# Reviewing a minibinder against an Rv2179c-like exoribonuclease domain

This site posed a mixed chemical problem: exposed tryptophans and aliphatic side chains lay among acidic residues and open loop backbone. A binder had to cover greasy surface while giving nearby polar groups suitable partners. The target was a bacterial 3'-5' exoribonuclease Rv2179c-like domain-containing protein, and the binder was a 76-residue helical miniprotein. All structures and binding effects here were predicted by computation, and none was measured in a laboratory.

Target sequence: MRIFFDTEFTELGIDPQLISIGLVAEDGERTFYAELSDTYEDRQCSDFVREAVLPQLEGGDARMTFRELAERLAAWLAAFNGPVKLACDSLAWDWPWIQELFGELDTWPANVDGKPLLLTMNYLNNYDPFVETVEQAFRTLRRHHSLDDAKASRLGWIAAGGDIDWRTP

Starting binder: MSELKKLEELFDKVIDGEATDEELEEFIERAFRFYMYDEDNKVVFKMYMKLRKKDLEIYKLVRFVVMLYIEEELSQ

Predicted starting complex, target first:
Amino acid sequence: MRIFFDTEFTELGIDPQLISIGLVAEDGERTFYAELSDTYEDRQCSDFVREAVLPQLEGGDARMTFRELAERLAAWLAAFNGPVKLACDSLAWDWPWIQELFGELDTWPANVDGKPLLLTMNYLNNYDPFVETVEQAFRTLRRHHSLDDAKASRLGWIAAGGDIDWRTP
Amino acid sequence: MSELKKLEELFDKVIDGEATDEELEEFIERAFRFYMYDEDNKVVFKMYMKLRKKDLEIYKLVRFVVMLYIEEELSQ
Repeated sequence: MRIFFDTEFTELGIDPQLISIGLVAEDGERTFYAELSDTYEDRQCSDFVREAVLPQLEGGDARMTFRELAERLAAWLAAFNGPVKLACDSLAWDWPWIQELFGELDTWPANVDGKPLLLTMNYLNNYDPFVETVEQAFRTLRRHHSLDDAKASRLGWIAAGGDIDWRTP
Repeated sequence: MSELKKLEELFDKVIDGEATDEELEEFIERAFRFYMYDEDNKVVFKMYMKLRKKDLEIYKLVRFVVMLYIEEELSQ
């Protein structure tokens, strides 16, 4: 099972703070979305993040603490039947948040692959359809919203014909 | 000596506060290669968890420099 995720965080620096995370399974049906209530202050955010990311936050039931997010995400991933491989477009800037969240619980979920799928030219069967489809998806999806960014990545992965390691059932 | 054993030996020095600057730089470079090219990132995850508990400032530095190396490698 591929599960696509994206994160939003305060800055590209030494000590960024997580703002939100969104996940969508390859079936397009099962989703997870959360926003952090206890990790950052507005002044830690870059100008871009304050202008493009923060106004799109949903609030309400989506807001939770970092520990609560870690617990709920681990439970959500564990409920999948069989192995899970997480997919993102940035090994440097998205994948470390998975490690931070699992690190909060001091355990790696047993069904989650330790290696991400990178949504890049080297790992996708057809990169041009991926890029084109992601751009088309943002005509209706919210760019710089972590769940909608993950949904765009999933659509791109489908259009790419999957990744080099993917096998049909 | 395997690449994993070399990484583990350097990590032991870093976590104990005994690494020279050169040994810390070598640890970061080898951790970056495991992060990028190893079949399973759980080795680096376990090292990160221990380092974070022991010395948060060193952990943040290591994490940040590894992320910069990854970004540079992937931008080529």

Each candidate was compared with the parent sequence, meaning the best design up to that point. Edits were carried forward only where stated. Residues numbered 32 to 74 below belong to the binder, and all others to the target.

## 1. N41S and F64Y

The N41S/F64Y candidate was predicted to bind about as well as the parent sequence. On helix 3, S41 turned a glancing contact into a hydrogen bond with the target's G114 backbone. On helix 4, Y64 kept phenylalanine's packing against target G13 and I14 and also reached W93. These additions brought no clear benefit.

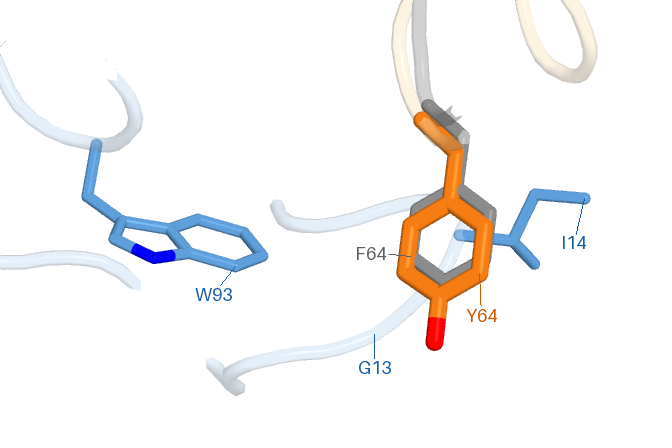
F64Y beside target G13, I14 and W93, with the old side chain gray, the new one orange and target residues blue. These views use one predicted model apiece and draw its polar contacts as dashes; the description keeps to bonds found in a majority of the models.

## 2. F64Y and M67R

With F64Y and M67R, predicted affinity stayed about where it was. M67, on helix 4, had covered target A92, W93 and P96. Arginine gave up P96 but kept the others and hydrogen-bonded to the A92 backbone, its flexible stem probably standing in for methionine. Y64 still lay against G13 and I14.

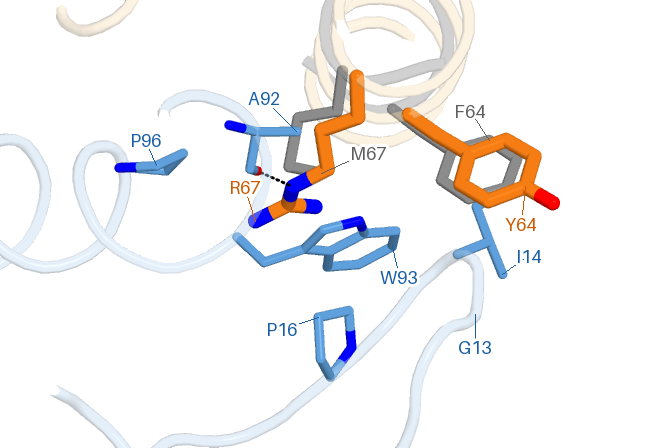
M67R and F64Y near target G13, I14, A92, W93 and P96.

## 3. Y35L and F64E

Following Y35L and F64E, the modelled complex was far less stable. No reliable binding arrangement emerged. Y35, on helix 2, had rested on target L91, W95 and Q99 and hydrogen-bonded to Q99, which leucine's side chain could not do. Glutamate brought charge to a position facing nonpolar I14. Either edit could have been responsible.

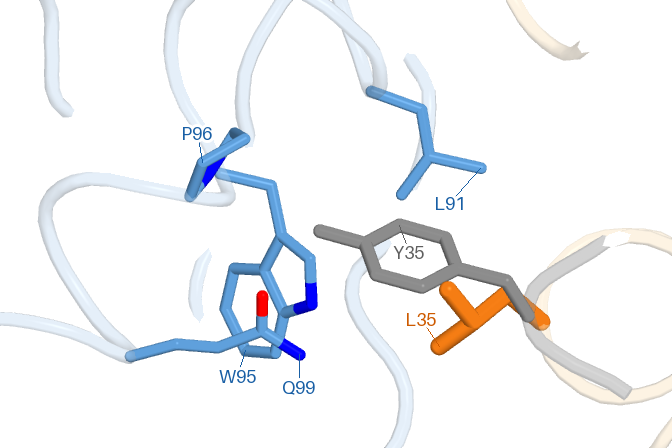
Y35L with target L91, W95, P96 and Q99.

## 4. Y35Q and M49R

The binder with Y35Q and M49R was predicted to underperform the parent sequence by a wide margin. It had no dependable placement on the target. The edits removed the ring at 35 and put a charge on helix 3 where methionine had touched target G103 and D106. Their effects could not be separated.

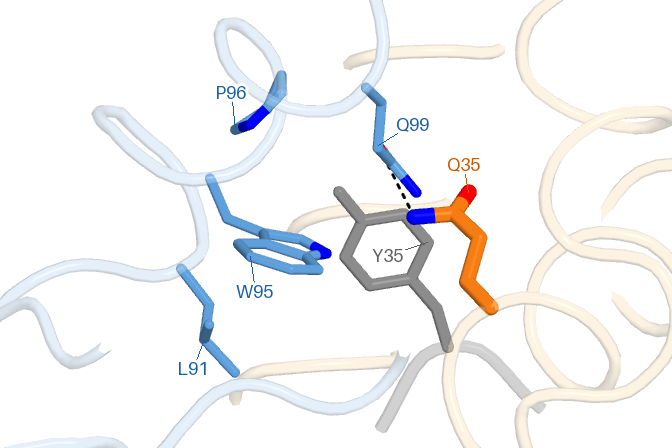
Y35Q with target L91, W95, P96 and Q99.

## 5. K42A and R52Q

The K42A/R52Q candidate was predicted to bind worse. Both edits lay on helix 3. Alanine lost lysine's packing against target W108 and G114. Glutamine only grazed E100, whereas arginine had formed a salt bridge there and a hydrogen bond to the G103 backbone. Lost reach and lost charge were both plausible causes.

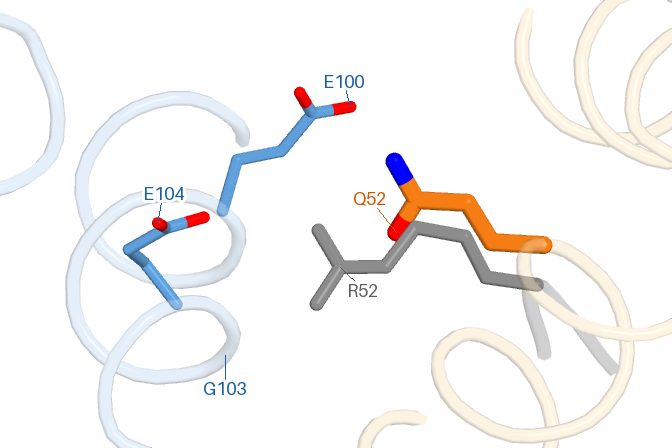
R52Q near target E100, G103 and E104.

## 6. F64M and M67W

With F64M and M67W, computed affinity fell sharply. M64 retained only target I14. W67 left A92 and W93 for P16 and W97, while still touching P96. Binder K60 lost its salt bridge to D15, and R63 its bond to the I14 backbone, suggesting that the bulky indole disturbed the seating of helix 4.

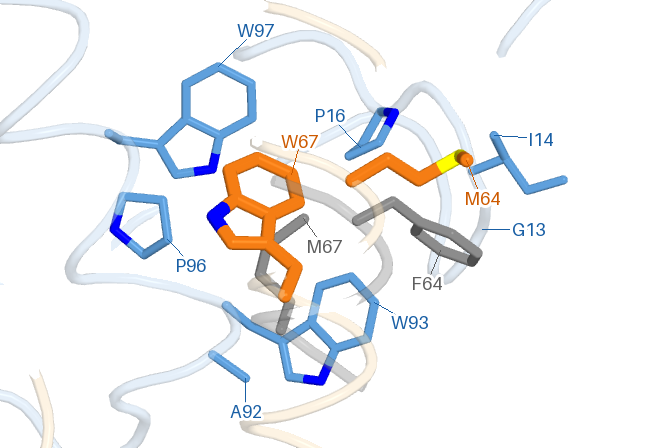
M67W and F64M among target I14, P16, A92, W93, P96 and W97.

## 7. K42N and R52N

Following K42N and R52N, the complex was predicted to be much less stable. The binder's position could not be established. Short, neutral asparagines probably could neither reach across target W108 nor replace the charge pairing with E100.

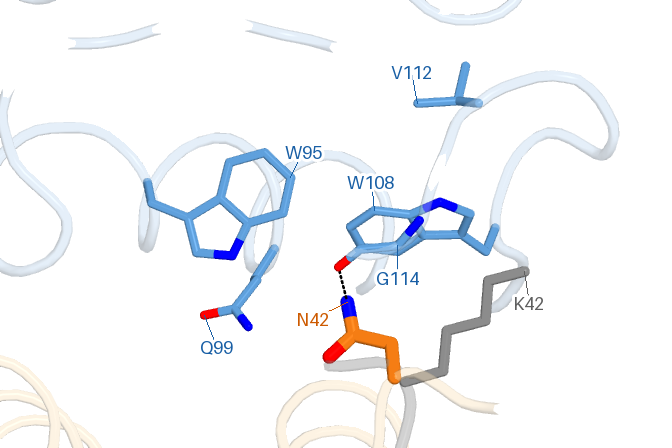
K42N near target W95, Q99, W108 and G114.

## 8. Y37F and D38Y

The binder with Y37F and D38Y roughly matched the parent sequence in predicted binding. Position 37, on helix 2, only brushed target K115 with either ring. In the following loop, Y38 lost the backbone hydrogen bond that D38 had made to K115. This edge of the interface appeared tolerant.

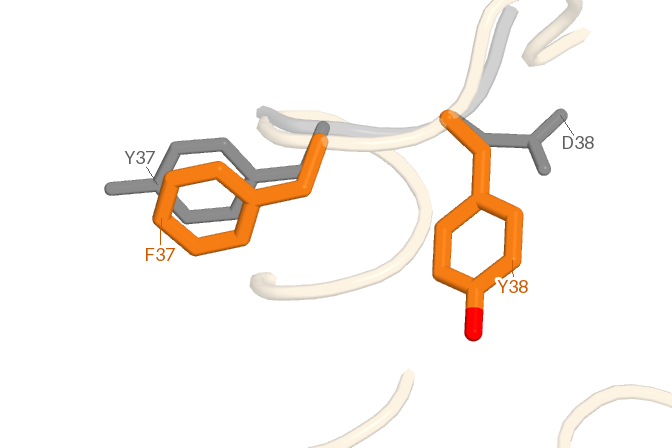
D38Y and Y37F, with no target residue close enough to draw.

## 9. Y37F and N41V

The Y37F/N41V candidate was expected to bind less well. F37 remained peripheral, while V41 settled against target G114 and K115. Binder Y35 gained hydrogen bonds but left L91, K42 left G114, and F45 left T107. The branched valine may have won its contacts at its neighbours' expense.

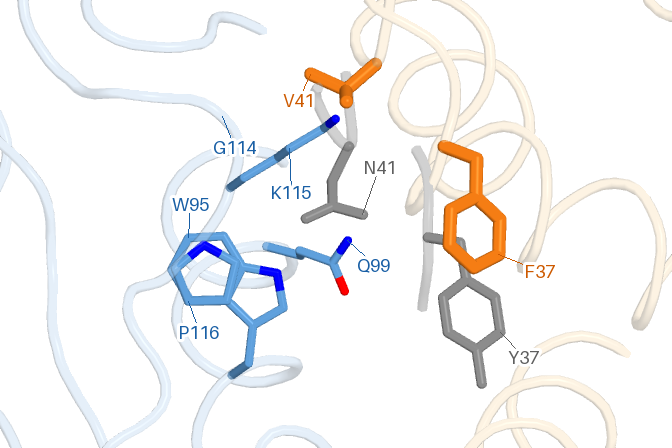
N41V and Y37F, with target W95, Q99, G114, K115 and P116.

## 10. M67F and E71Y

With M67F and E71Y, predicted affinity dropped steeply. No trustworthy complex was obtained. E71, on helix 4, had packed against target W93 and hydrogen-bonded to it. Tyrosine removed that carboxylate, and rigid rings on successive helical turns may have crowded the A92–W93 loop.

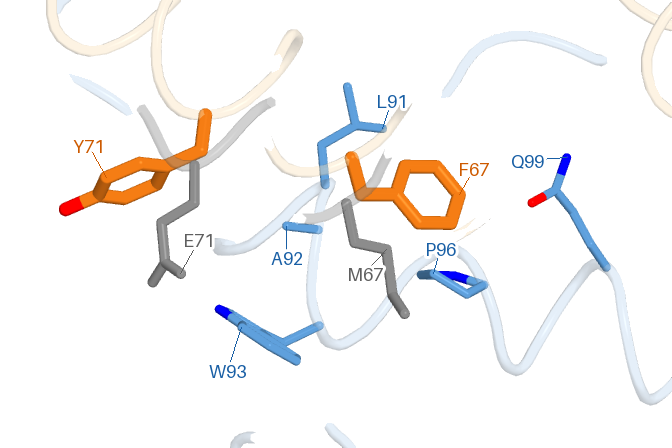
M67F and E71Y near target L91, A92, W93 and P96.

## 11. N41S and F45S

Following N41S and F45S, the computed complex was less stable. F45, on helix 3, had covered target Q99, F102, G103, T107 and W108. Serine hydrogen-bonded to Q99 but abandoned the rest. S41 bonded to the G114 backbone as it had in candidate 1, so the missing ring was the likelier cause.

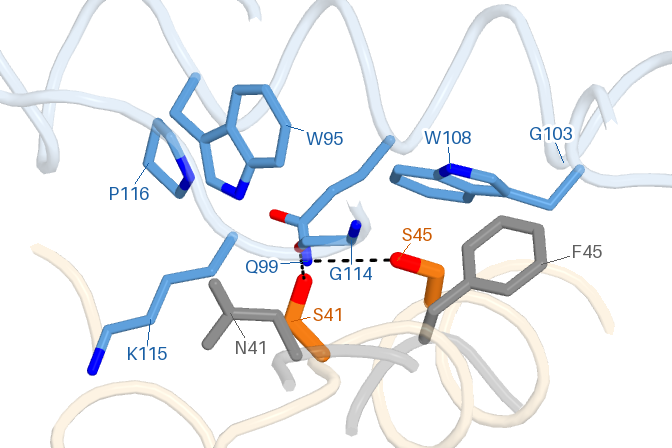
F45S and N41S near target Q99, G103, W108 and G114.

## 12. Y35A and M67F

The binder with Y35A and M67F fell far behind the parent sequence in predicted binding. A35 made no lasting contact. F67 touched target L91, A92, W95 and P96 but left W93, and binder R52 and R63 lost their bonds to target backbone. An aromatic at 67 again accompanied a large loss, although never as the sole edit.

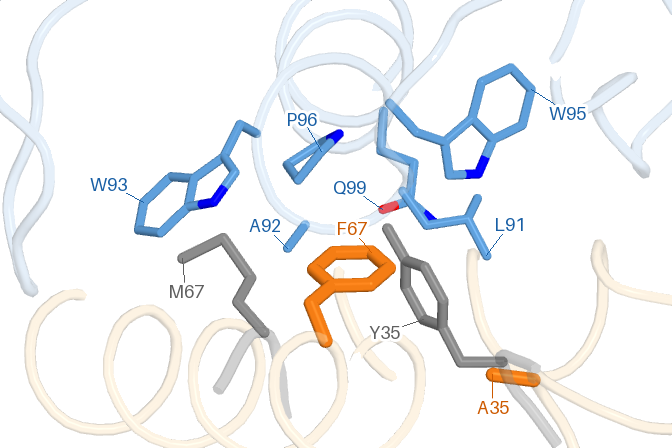
M67F and Y35A among target L91, A92, W93, W95, P96 and Q99.

## 13. R52K and M67A

The R52K/M67A candidate was predicted to bind better, and it became the parent sequence. Lysine preserved the salt bridge to target E100 without arginine's bond to G103. Alanine released P96 but still met A92 and W93, and binder F64 now reached W93. A smaller residue may have let helix 4 sit more comfortably, though neither edit was tested alone.

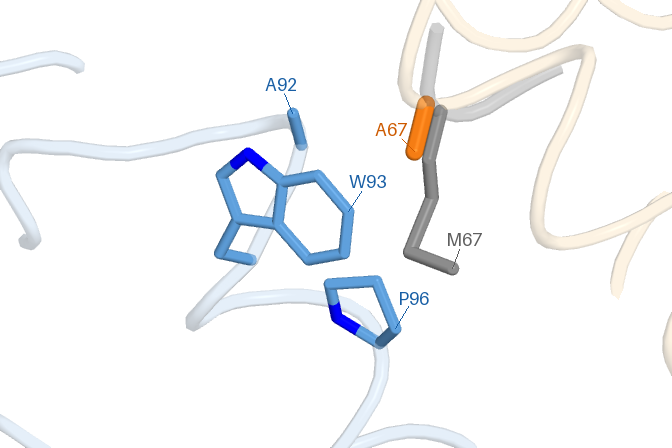
M67A against target A92, W93 and P96.

## 14. F45W and R63W

With F45W and R63W, modelled affinity fell. W45 hydrogen-bonded to the target's Q99 backbone and added T107 to its packing, but lost G103. On helix 4, W63 lay on P96 and Q99, giving up arginine's salt bridge to E100 and bond to the I14 backbone. The whole binder shifted, and A67 left A92.

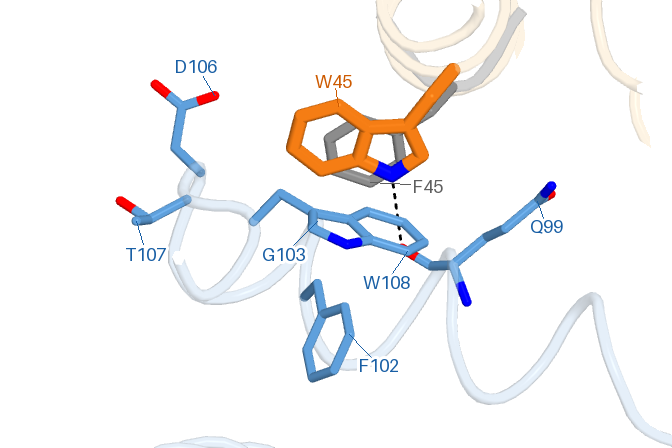
F45W with target Q99, F102, G103, T107 and W108.

## 15. F45W and F64L

Following F45W and F64L, the complex was predicted to be more stable, and both edits were carried forward. W45 kept all of phenylalanine's partners, added target T107 and bonded to the Q99 backbone. An indole offers both a broad face and a hydrogen-bond donor, which seemed to suit this patch. L64 touched only I14, losing G13 and W93. In hindsight, R63W was the likelier liability in candidate 14.

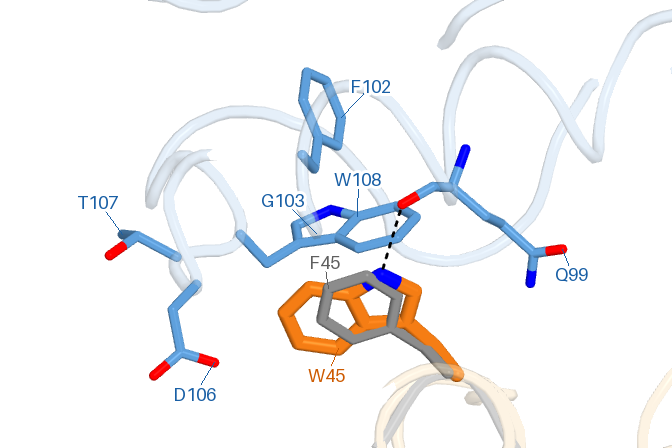
F45W with target Q99, F102, G103, T107 and W108.

## 16. M36Q and E39Q

The binder with M36Q and E39Q was predicted to underperform the parent sequence. Q36, on helix 2, kept the backbone hydrogen bond to target K115, while loop residue Q39 lost glutamate's faint contact with it. Binder Y35 slipped off L91 and W95 and lost its bond to Q99. Removing a hydrophobic side chain and a negative charge may have loosened this corner.

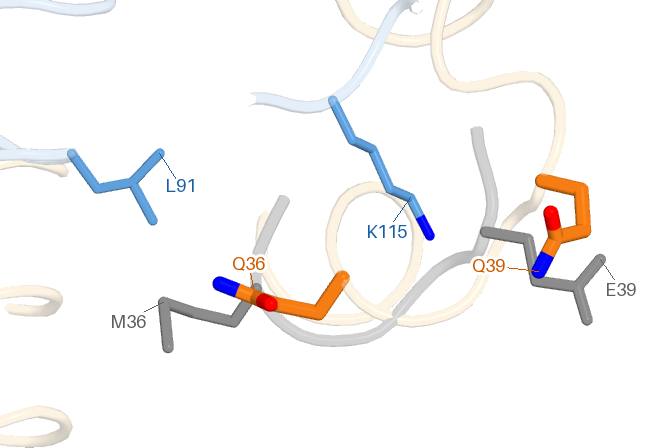
M36Q and E39Q near target L91 and K115.

## 17. Y35Q and L61I

The Y35Q/L61I candidate was predicted to bind better and became the parent sequence. Q35 only skimmed tyrosine's former partners, and I61 on helix 4, like leucine, scarcely met target I14. Binder R63 moved from I14 and E100 to pack on P96 and hydrogen-bond to Q99. These contacts did not readily explain the gain. Y35Q had also been in candidate 4, so its partner edit or the surrounding sequence evidently mattered.

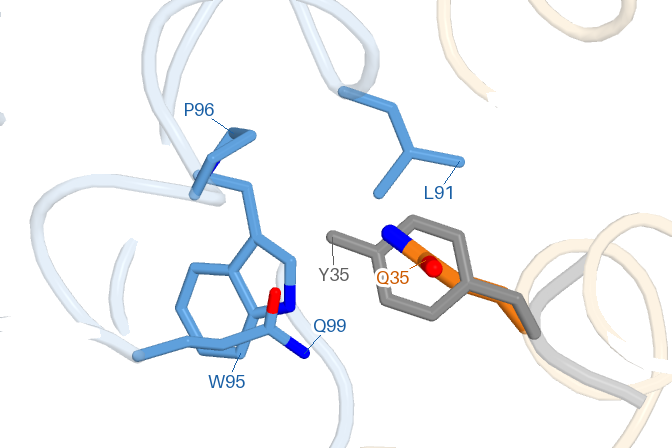
Y35Q with target L91, W95, P96 and Q99.

## 18. M36V and K42L

With M36V and K42L, predicted affinity was essentially unchanged, and the parent sequence was retained. V36 exchanged packing on target L91 for a backbone bond to K115. L42 covered W108 and G114 as lysine had, suggesting that this position needed hydrocarbon surface more than charge.

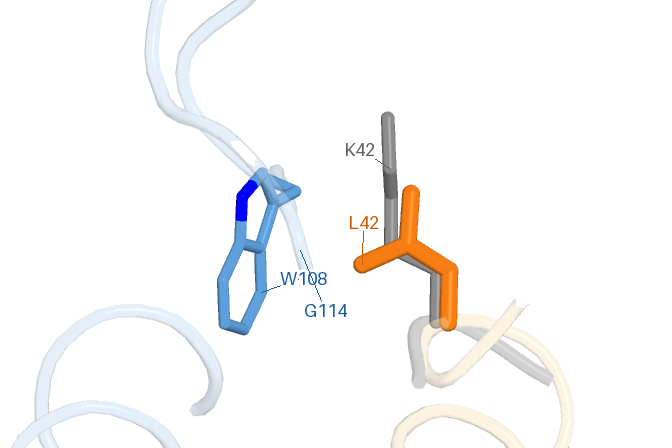
K42L against target W108 and G114.

## What the predictions favored

Candidate 17 was the best design overall and was predicted to bind far better than the start. It carried Y35Q, F45W, R52K, L61I, F64L and M67A.

Final binder: MSELKKLEELFDKVIDGEATDEELEEFIERAFRFQMYDEDNKVVWKMYMKLKKKDLEIYKIVRLVVALYIEEELSQ

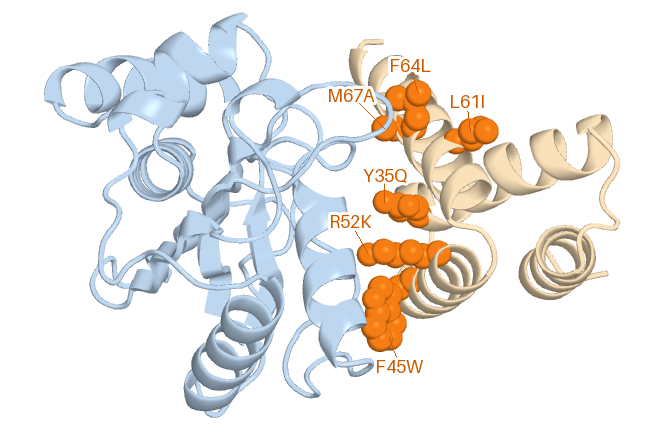
The final complex, with the target pale blue, the binder pale orange and the changed side chains as orange spheres.

Binder helices 3 and 4 carried most of the modelled interface. On helix 3, the predictions favored a large aromatic at 45 over target Q99, F102, G103, T107 and W108, lysine or leucine at 42 against W108, and a positive charge at 52 for E100.

On helix 4, the favored design had a hydrophobic residue at 64 against target I14, alanine at 67 against A92 and W93, and arginine at 63 beside P96 and Q99. Binder Y59 bonded to E100, K60 paired with D15, I70 covered L91 and A92, and E71 bonded to W93, though none of these was probed alone. The ring at 35 proved dispensable in the final setting.

Because every edit came paired, the cautions remained inferences. The predictions argued against aromatics at 67, tryptophan at 63, serine at 45, and shortening 42 while neutralizing 52.